# Nanobody design against an Actinomycetes GNAT acetyltransferase

The target was an acetyltransferase (GNAT) family protein from Actinomycetes.

Target sequence: MTSIRRADRPGDLGWIVMAHGEVYHRQFGWDTTFESLVAQVVAAYASDHDPYTESAWIAETSTGERAGCVMLVAADEPGVAKLRVLLVTEAARGLGLGGKLVTECLSFAREAGYHRVDLWTVDECASARRIYQAEGFTLRSESPHPGFGHPVTGQTWSLGLSRD

Starting nanobody, numbered sequentially along the chain: QVQLVETGGGLVQPGGSLRLSCTASGFIFWFYSMNWVRQAPGKGLEWLSGITSEEGKTYYVDSVKGRFTISRDNAKNTLYLQMNSLQPDDTAVYFCARSRRGSGPSLSALKYWGQGTQVTVSS

Predicted complex (target, then binder):
């Protein structure tokens, strides 16, 4: 049984970095440049975020083990947020946790008053893309990206937020 | 500490071109949108152009569209402004400025500024 809470405890942000480094290396062979990128995302969030419009979440198992995460931050464009660092550990896969994390993130985005949520992902991340598509995100653009040890296709996905 | 240092200003004849550079330090450059602003003699600040952090989407005030091009090199922590077809009315001090996240292009959203570089367009 899993629960979702705000990422506000010592070790939560470090876990996000480590989990991304380890999981993406195991799945795709991505190198430490990806872990470095995630570390930069987390550091910017930690040092400069507005808790009324930006947040991060940790999913936990019933024994308190961290099992997933997601983050929402303001984008450069007014009224737009970015969804970042969605991850579910392999041990927690198949339980719909990724969808629950995205649902929590989108509920917060609606309450904070955003009219659109954007995210960046890569073509290799098929499981994440299925979650985004199921939540109503649509692919807006693609471009070549040097990747994290091998070239990938970068993708921007978007979801308009409605009152319904 | 946040630092923004502009270079590349100077004297140029009407119709000429200049490329301004802004080197950033003390923050994670690629996370922030960046802007160019100018102040002509005896006038207020005029926002000219902005470029978003990750997607690199560009925005311009109408008076410089087609003549000025903003760009960034995130690996070098450097913002650029290519200015073509310069006219005497473009004479100003040009500032590099960092936006606060979640803010649109406006002067009130600009938190950190460089010292500026002088551009003078005269025959």

All structures and binding effects here are computed predictions that only experiments could confirm.

1. K111E, in the binder's CDR3, was favored by the calculation and became the working design. The starting nanobody had no reliably predicted binding mode. E111 made no consistent contact with the target, so direct contacts did not explain the gain.

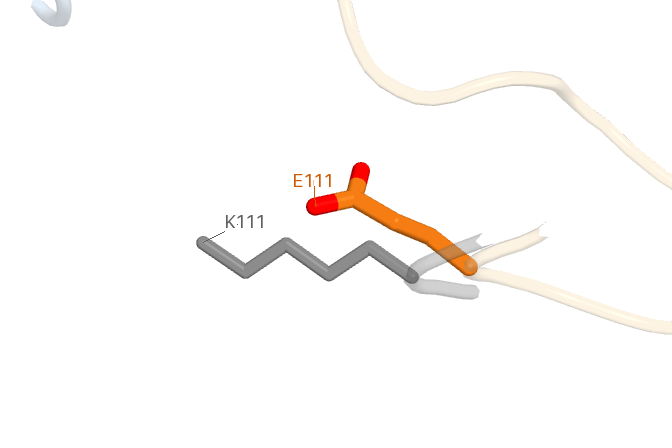
K111E, with the old side chain gray and the new one orange; target residues, blue in other close-ups, are too distant to appear. These views use one predicted model apiece and draw its polar contacts as dashes; the discussion ignores those that don't recur across predictions.

2. F31L, in CDR1, was favored and carried forward. F31 had packed against Q40, V41 and A44 on a target helix, whereas L31 only grazed target Q40, A44 and R84. This lighter contact offered no clear reason for the improvement.

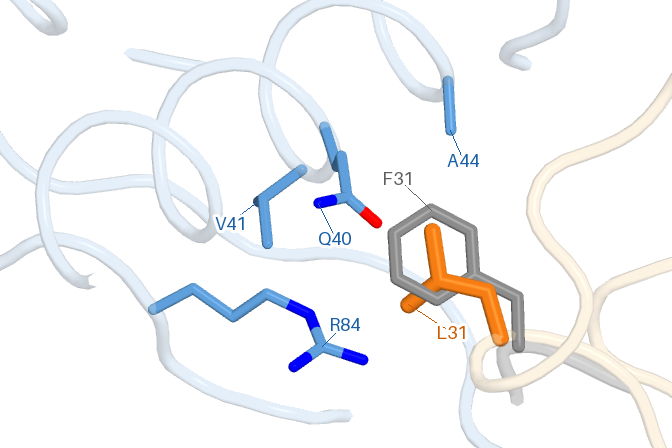
F31L beside target Q40, V41, A44 and R84.

3. S53R+E54I+R101P was strongly disfavored, and the mutant could not be placed reliably on the target. In the working design's CDR2, S53 hydrogen-bonded to target D76, and E54 formed salt bridges with target K82 and R84. In CDR3, R101 hydrogen-bonded to the backbone of target D48 and paired with the target's own E54. Losing these complementary groups probably hurt, though no single mutation could be blamed.

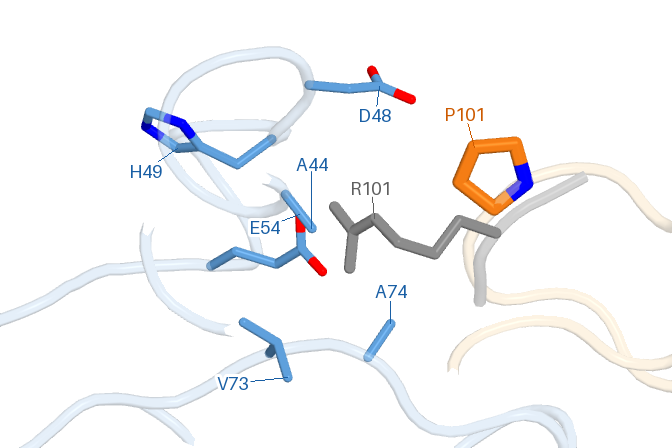
R101P overlaid on the earlier pose, near target D48, H49 and E54.

4. W30F+G102P+S108E was also heavily disfavored, leaving no dependable binding mode. Beforehand, W30 in CDR1 had rested on target L37 and V41 and hydrogen-bonded to Q40. In CDR3, G102 had brushed target A74, A75 and D76, while S108 had no lasting contact. Phenylalanine lacks tryptophan's hydrogen-bond donor and proline restricts the backbone, but the mutations' effects were not separated.

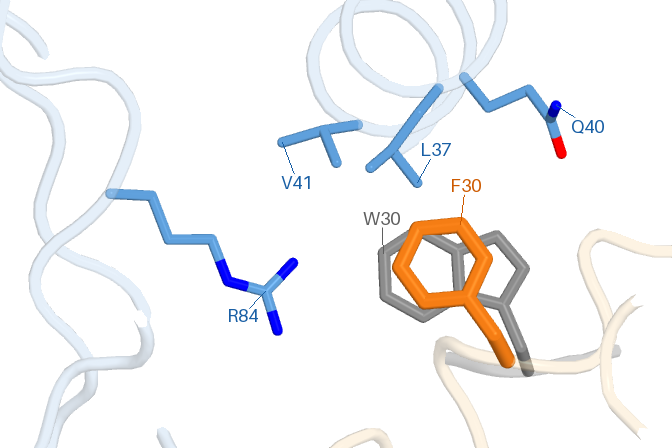
W30F with target L37, Q40, V41 and R84.

5. For W30I alone, the calculation strongly disfavored the mutant and found no convincing placement. Isoleucine is hydrophobic, but has neither the broad ring that lay on target L37 and V41 nor the NH that bonded to Q40. Hydrophobicity alone therefore seemed insufficient here.

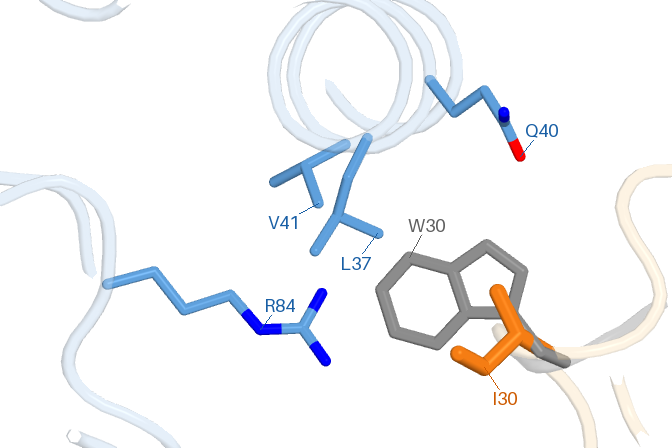
W30I with target L37, Q40, V41 and R84.

6. R101E was disfavored by a wide margin, and the binding mode became uncertain. The arginine had donated a hydrogen bond to the backbone of target D48 and formed a salt bridge with target E54. Glutamate could do neither and was probably repelled by this acidic patch.

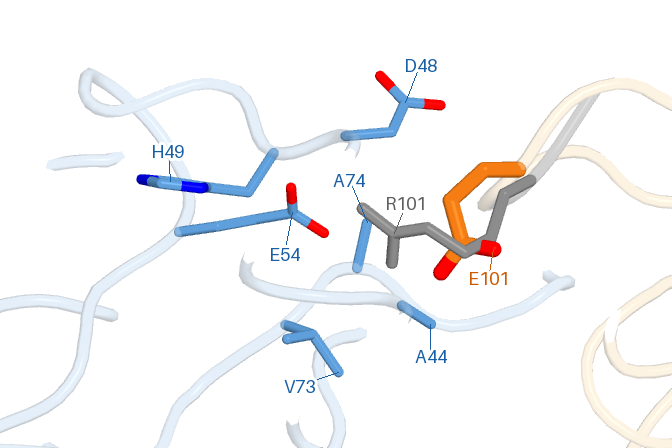
R101E overlaid on the earlier pose, near target D48, H49 and E54.

7. S33A+T52A was strongly favored and became the working design. S33 in CDR1 had hydrogen-bonded to target D76 and T52 in CDR2 had packed against it, while both alanines touched it only lightly. Elsewhere, binder I28 gained packing on target A44, R98 a salt bridge with target D48, and G102 a backbone hydrogen bond with target A75. Together, the smaller side chains may have let the binder's loops settle more closely.

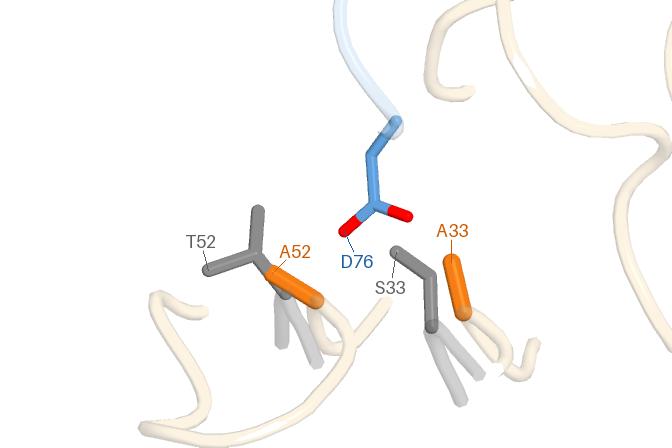
S33A+T52A around target D76.

8. S103R, in CDR3, was strongly disfavored. S103 had shared a backbone-to-backbone hydrogen bond with target D76, which R103 merely skimmed. Binder R101 gained packing against target D48, but the contacts just acquired by I28, R98 and G102 disappeared. Although the serine bonded through its backbone, side-chain size apparently mattered, perhaps because arginine displaced the loop.

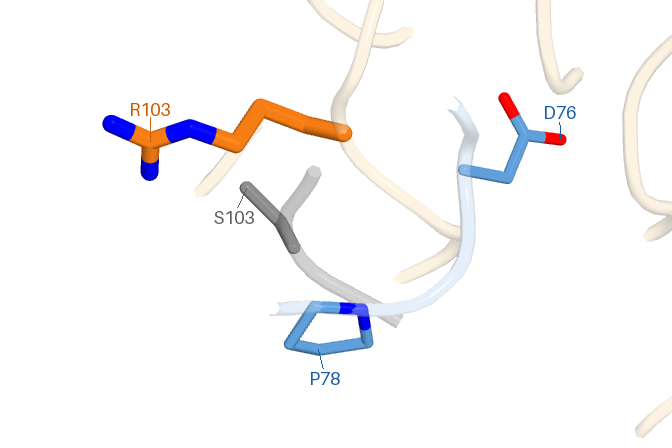
S103R beside target D76 and P78.

9. K57T, in CDR2, was essentially neutral in the calculation and was not kept. Neither lysine nor threonine engaged the target consistently, in keeping with the lack of effect.

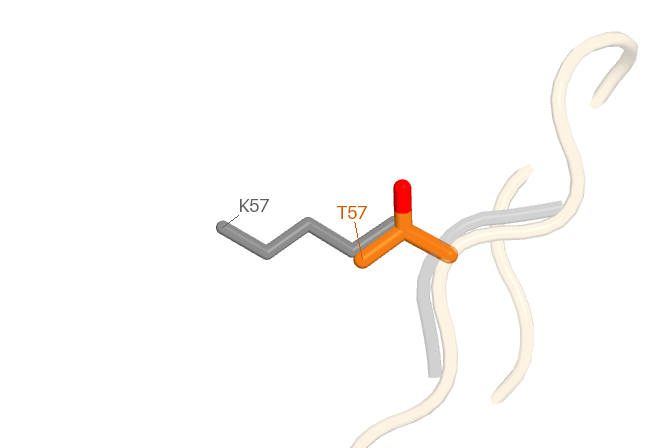
K57T, with no target residue near enough to draw.

10. W30L was strongly disfavored. W30 had packed against target L37, Q40 and V41 and hydrogen-bonded to Q40, but leucine retained only the Q40 packing. Binder L31 picked up contact with target V41, and E111 no longer lay near the like charge of target D48, yet G104 lost its backbone bond to target D76. Again, a smaller aliphatic side chain seemed a poor substitute for the indole ring.

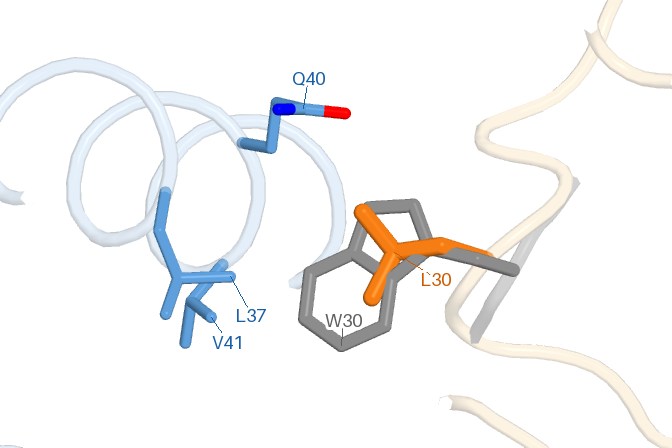
W30L with target L37, Q40 and V41.

11. R101N was heavily disfavored and gave no reliable complex. In this working design, R101 formed salt bridges with target D48 and E54, bonded to the D48 backbone and lay against A74. Asparagine can donate hydrogen bonds, so the result suggested that arginine's charge, reach or both were needed.

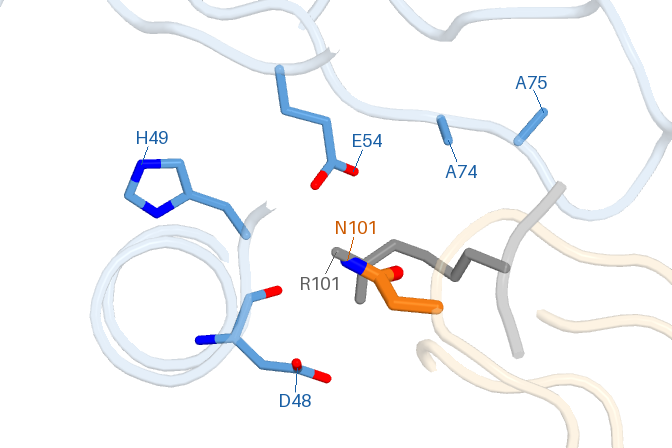
R101N overlaid on the earlier pose, near target D48, E54 and A74.

12. I28V+K57T was neither favored nor disfavored, and the working design stayed unchanged. In CDR1, V28 preserved isoleucine's packing on target A44 and also met Q40, while position 57 still had no stable contact. Either branched hydrophobic residue appeared adequate at position 28.

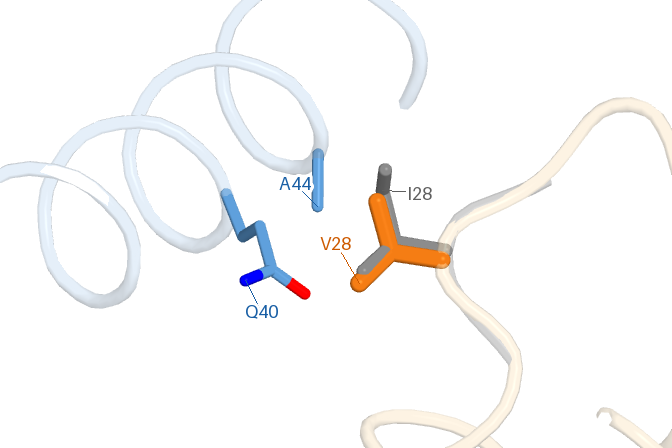
I28V beside target Q40 and A44.

13. With S53Y+E54Q+E55L, the calculation strongly disfavored the mutant and could not settle on a binding mode. Binder S53 had hydrogen-bonded to target D76, binder E54 had paired with target K82 and R84, and E55 had no steady partner. Tyrosine may have crowded D76, and neutral glutamine could not form salt bridges, but the individual contributions remained unresolved.

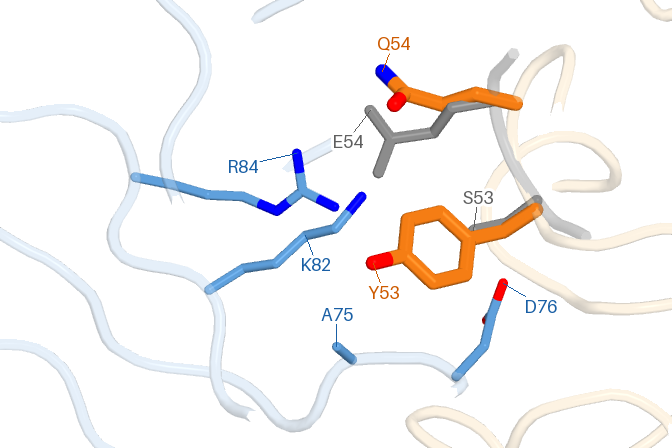
S53Y+E54Q overlaid on the earlier pose, near target A75, D76, K82 and R84.

14. I28V+L31W+A109G was favored, and all three mutations entered the working design. L31 had only brushed the target, whereas W31 packed against V41 and A44 on its helix and V73 and R84 on its strands. V28 kept the contact with target A44, and position 109 in CDR3 had no persistent contact before or after. Fuller packing by tryptophan was the likeliest explanation, although L31W was not tested alone.

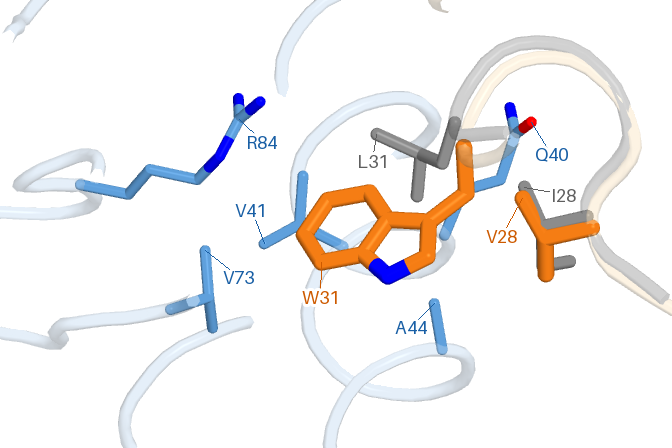
I28V+L31W with target Q40, V41, A44, V73 and R84.

15. E55V+R101Y was disfavored by a large margin, with no trustworthy placement. Binder E55 had made no regular contact, while R101 had formed salt bridges with target D48 and E54 and bonded to the D48 backbone. The earlier single mutants at position 101 pointed to loss of the arginine as the probable cause, without excluding an effect of E55V.

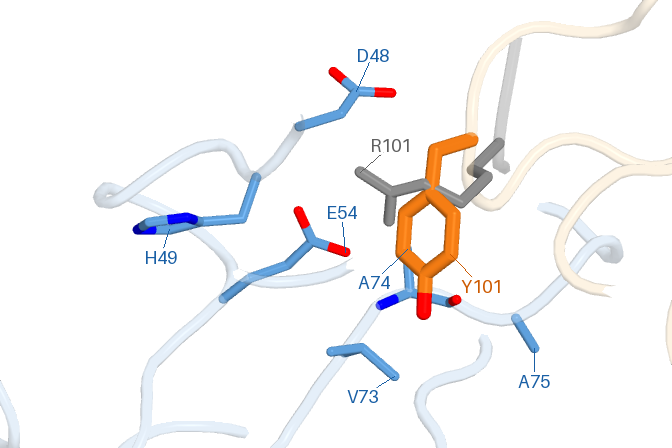
R101Y overlaid on the earlier pose, near target D48, H49 and E54.

16. W30S+W31F was disfavored. S30 only grazed target Q40, giving up tryptophan's packing and hydrogen bond. F31 lay against target Q40, V41 and A44 but did not reach V73 or R84. Binder V28 gained packing on target A43, and R101 lost its salt bridge with target D48. Reduced aromatic coverage plausibly hurt, though the contacts did not explain why the penalty was milder than for W30I or W30L in earlier designs.

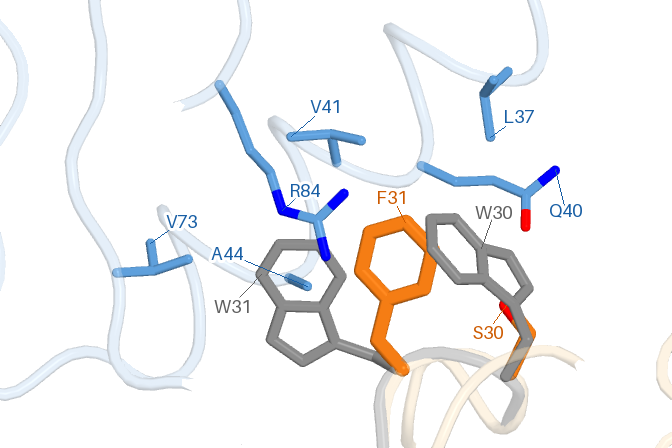
W30S+W31F with target L37, Q40, V41, A44, V73 and R84.

17. G102K was strongly disfavored by the calculation. G102 had made backbone hydrogen bonds with target A75 and D76. Lysine instead packed against target D50 and A74, forming a salt bridge with D50 and a hydrogen bond to target T53. Binder R101 exchanged its bonds to target D48 for one to the A74 backbone, and S103 lost its backbone bond to target D76. The new contacts apparently could not compensate for the disrupted pairing of the loops.

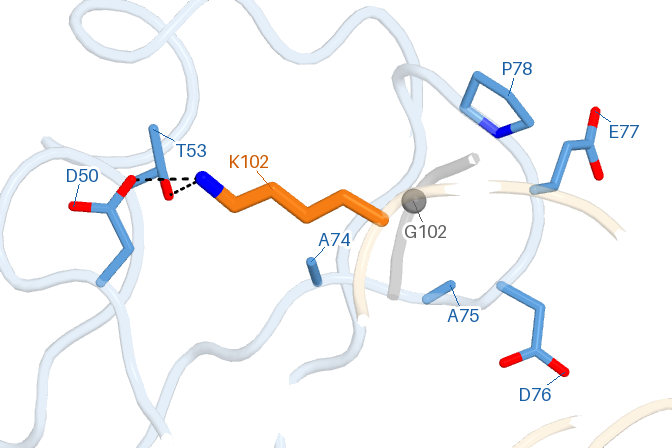
G102K among target D50, T53, A74, A75 and D76.

The best design was mutant 14, which carried I28V+F31W+S33A+T52A+A109G+K111E relative to the starting nanobody. It was strongly favored over the start and had a confidently predicted interface.

Final sequence: QVQLVETGGGLVQPGGSLRLSCTASGFVFWWYAMNWVRQAPGKGLEWLSGIASEEGKTYYVDSVKGRFTISRDNAKNTLYLQMNSLQPDDTAVYFCARSRRGSGPSLSGLEYWGQGTQVTVSS

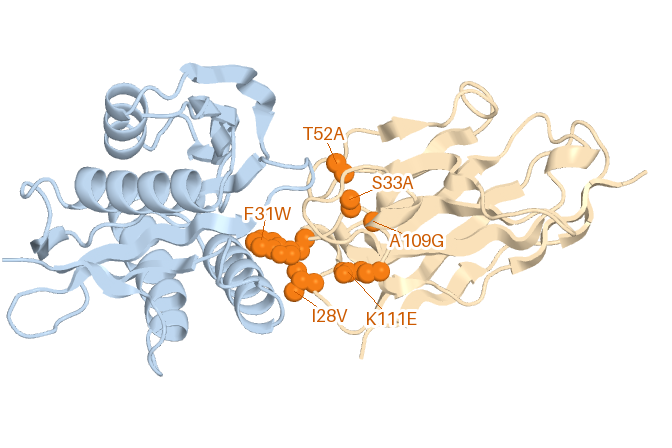
The final complex, with the target pale blue, the binder pale orange and side chains that differ from the start as orange spheres.

Against the target helix bearing L37, Q40, V41 and A44, the predictions favored large aromatic residues in CDR1. Binder W30 supplied both packing and a hydrogen bond, and W31 extended the contact to target V73 and R84, though its benefit was not isolated. Valine or isoleucine suited position 28.

Around this patch, the predictions favored complementary charges and close backbone pairing. Binder R101 paired with target D48 and E54, R98 and Y32 also engaged target D48, and binder E54 paired with target K82 and R84. The target's A75–D76 loop was best met by small residues: S53 for hydrogen bonding, alanines at 33 and 52 taken together, and G102, S103 and G104 for backbone bonds. The changes to avoid, according to the calculation, were replacing W30 or R101, putting long basic side chains at 102 or 103, and combinations that removed both S53 and E54 from the binder.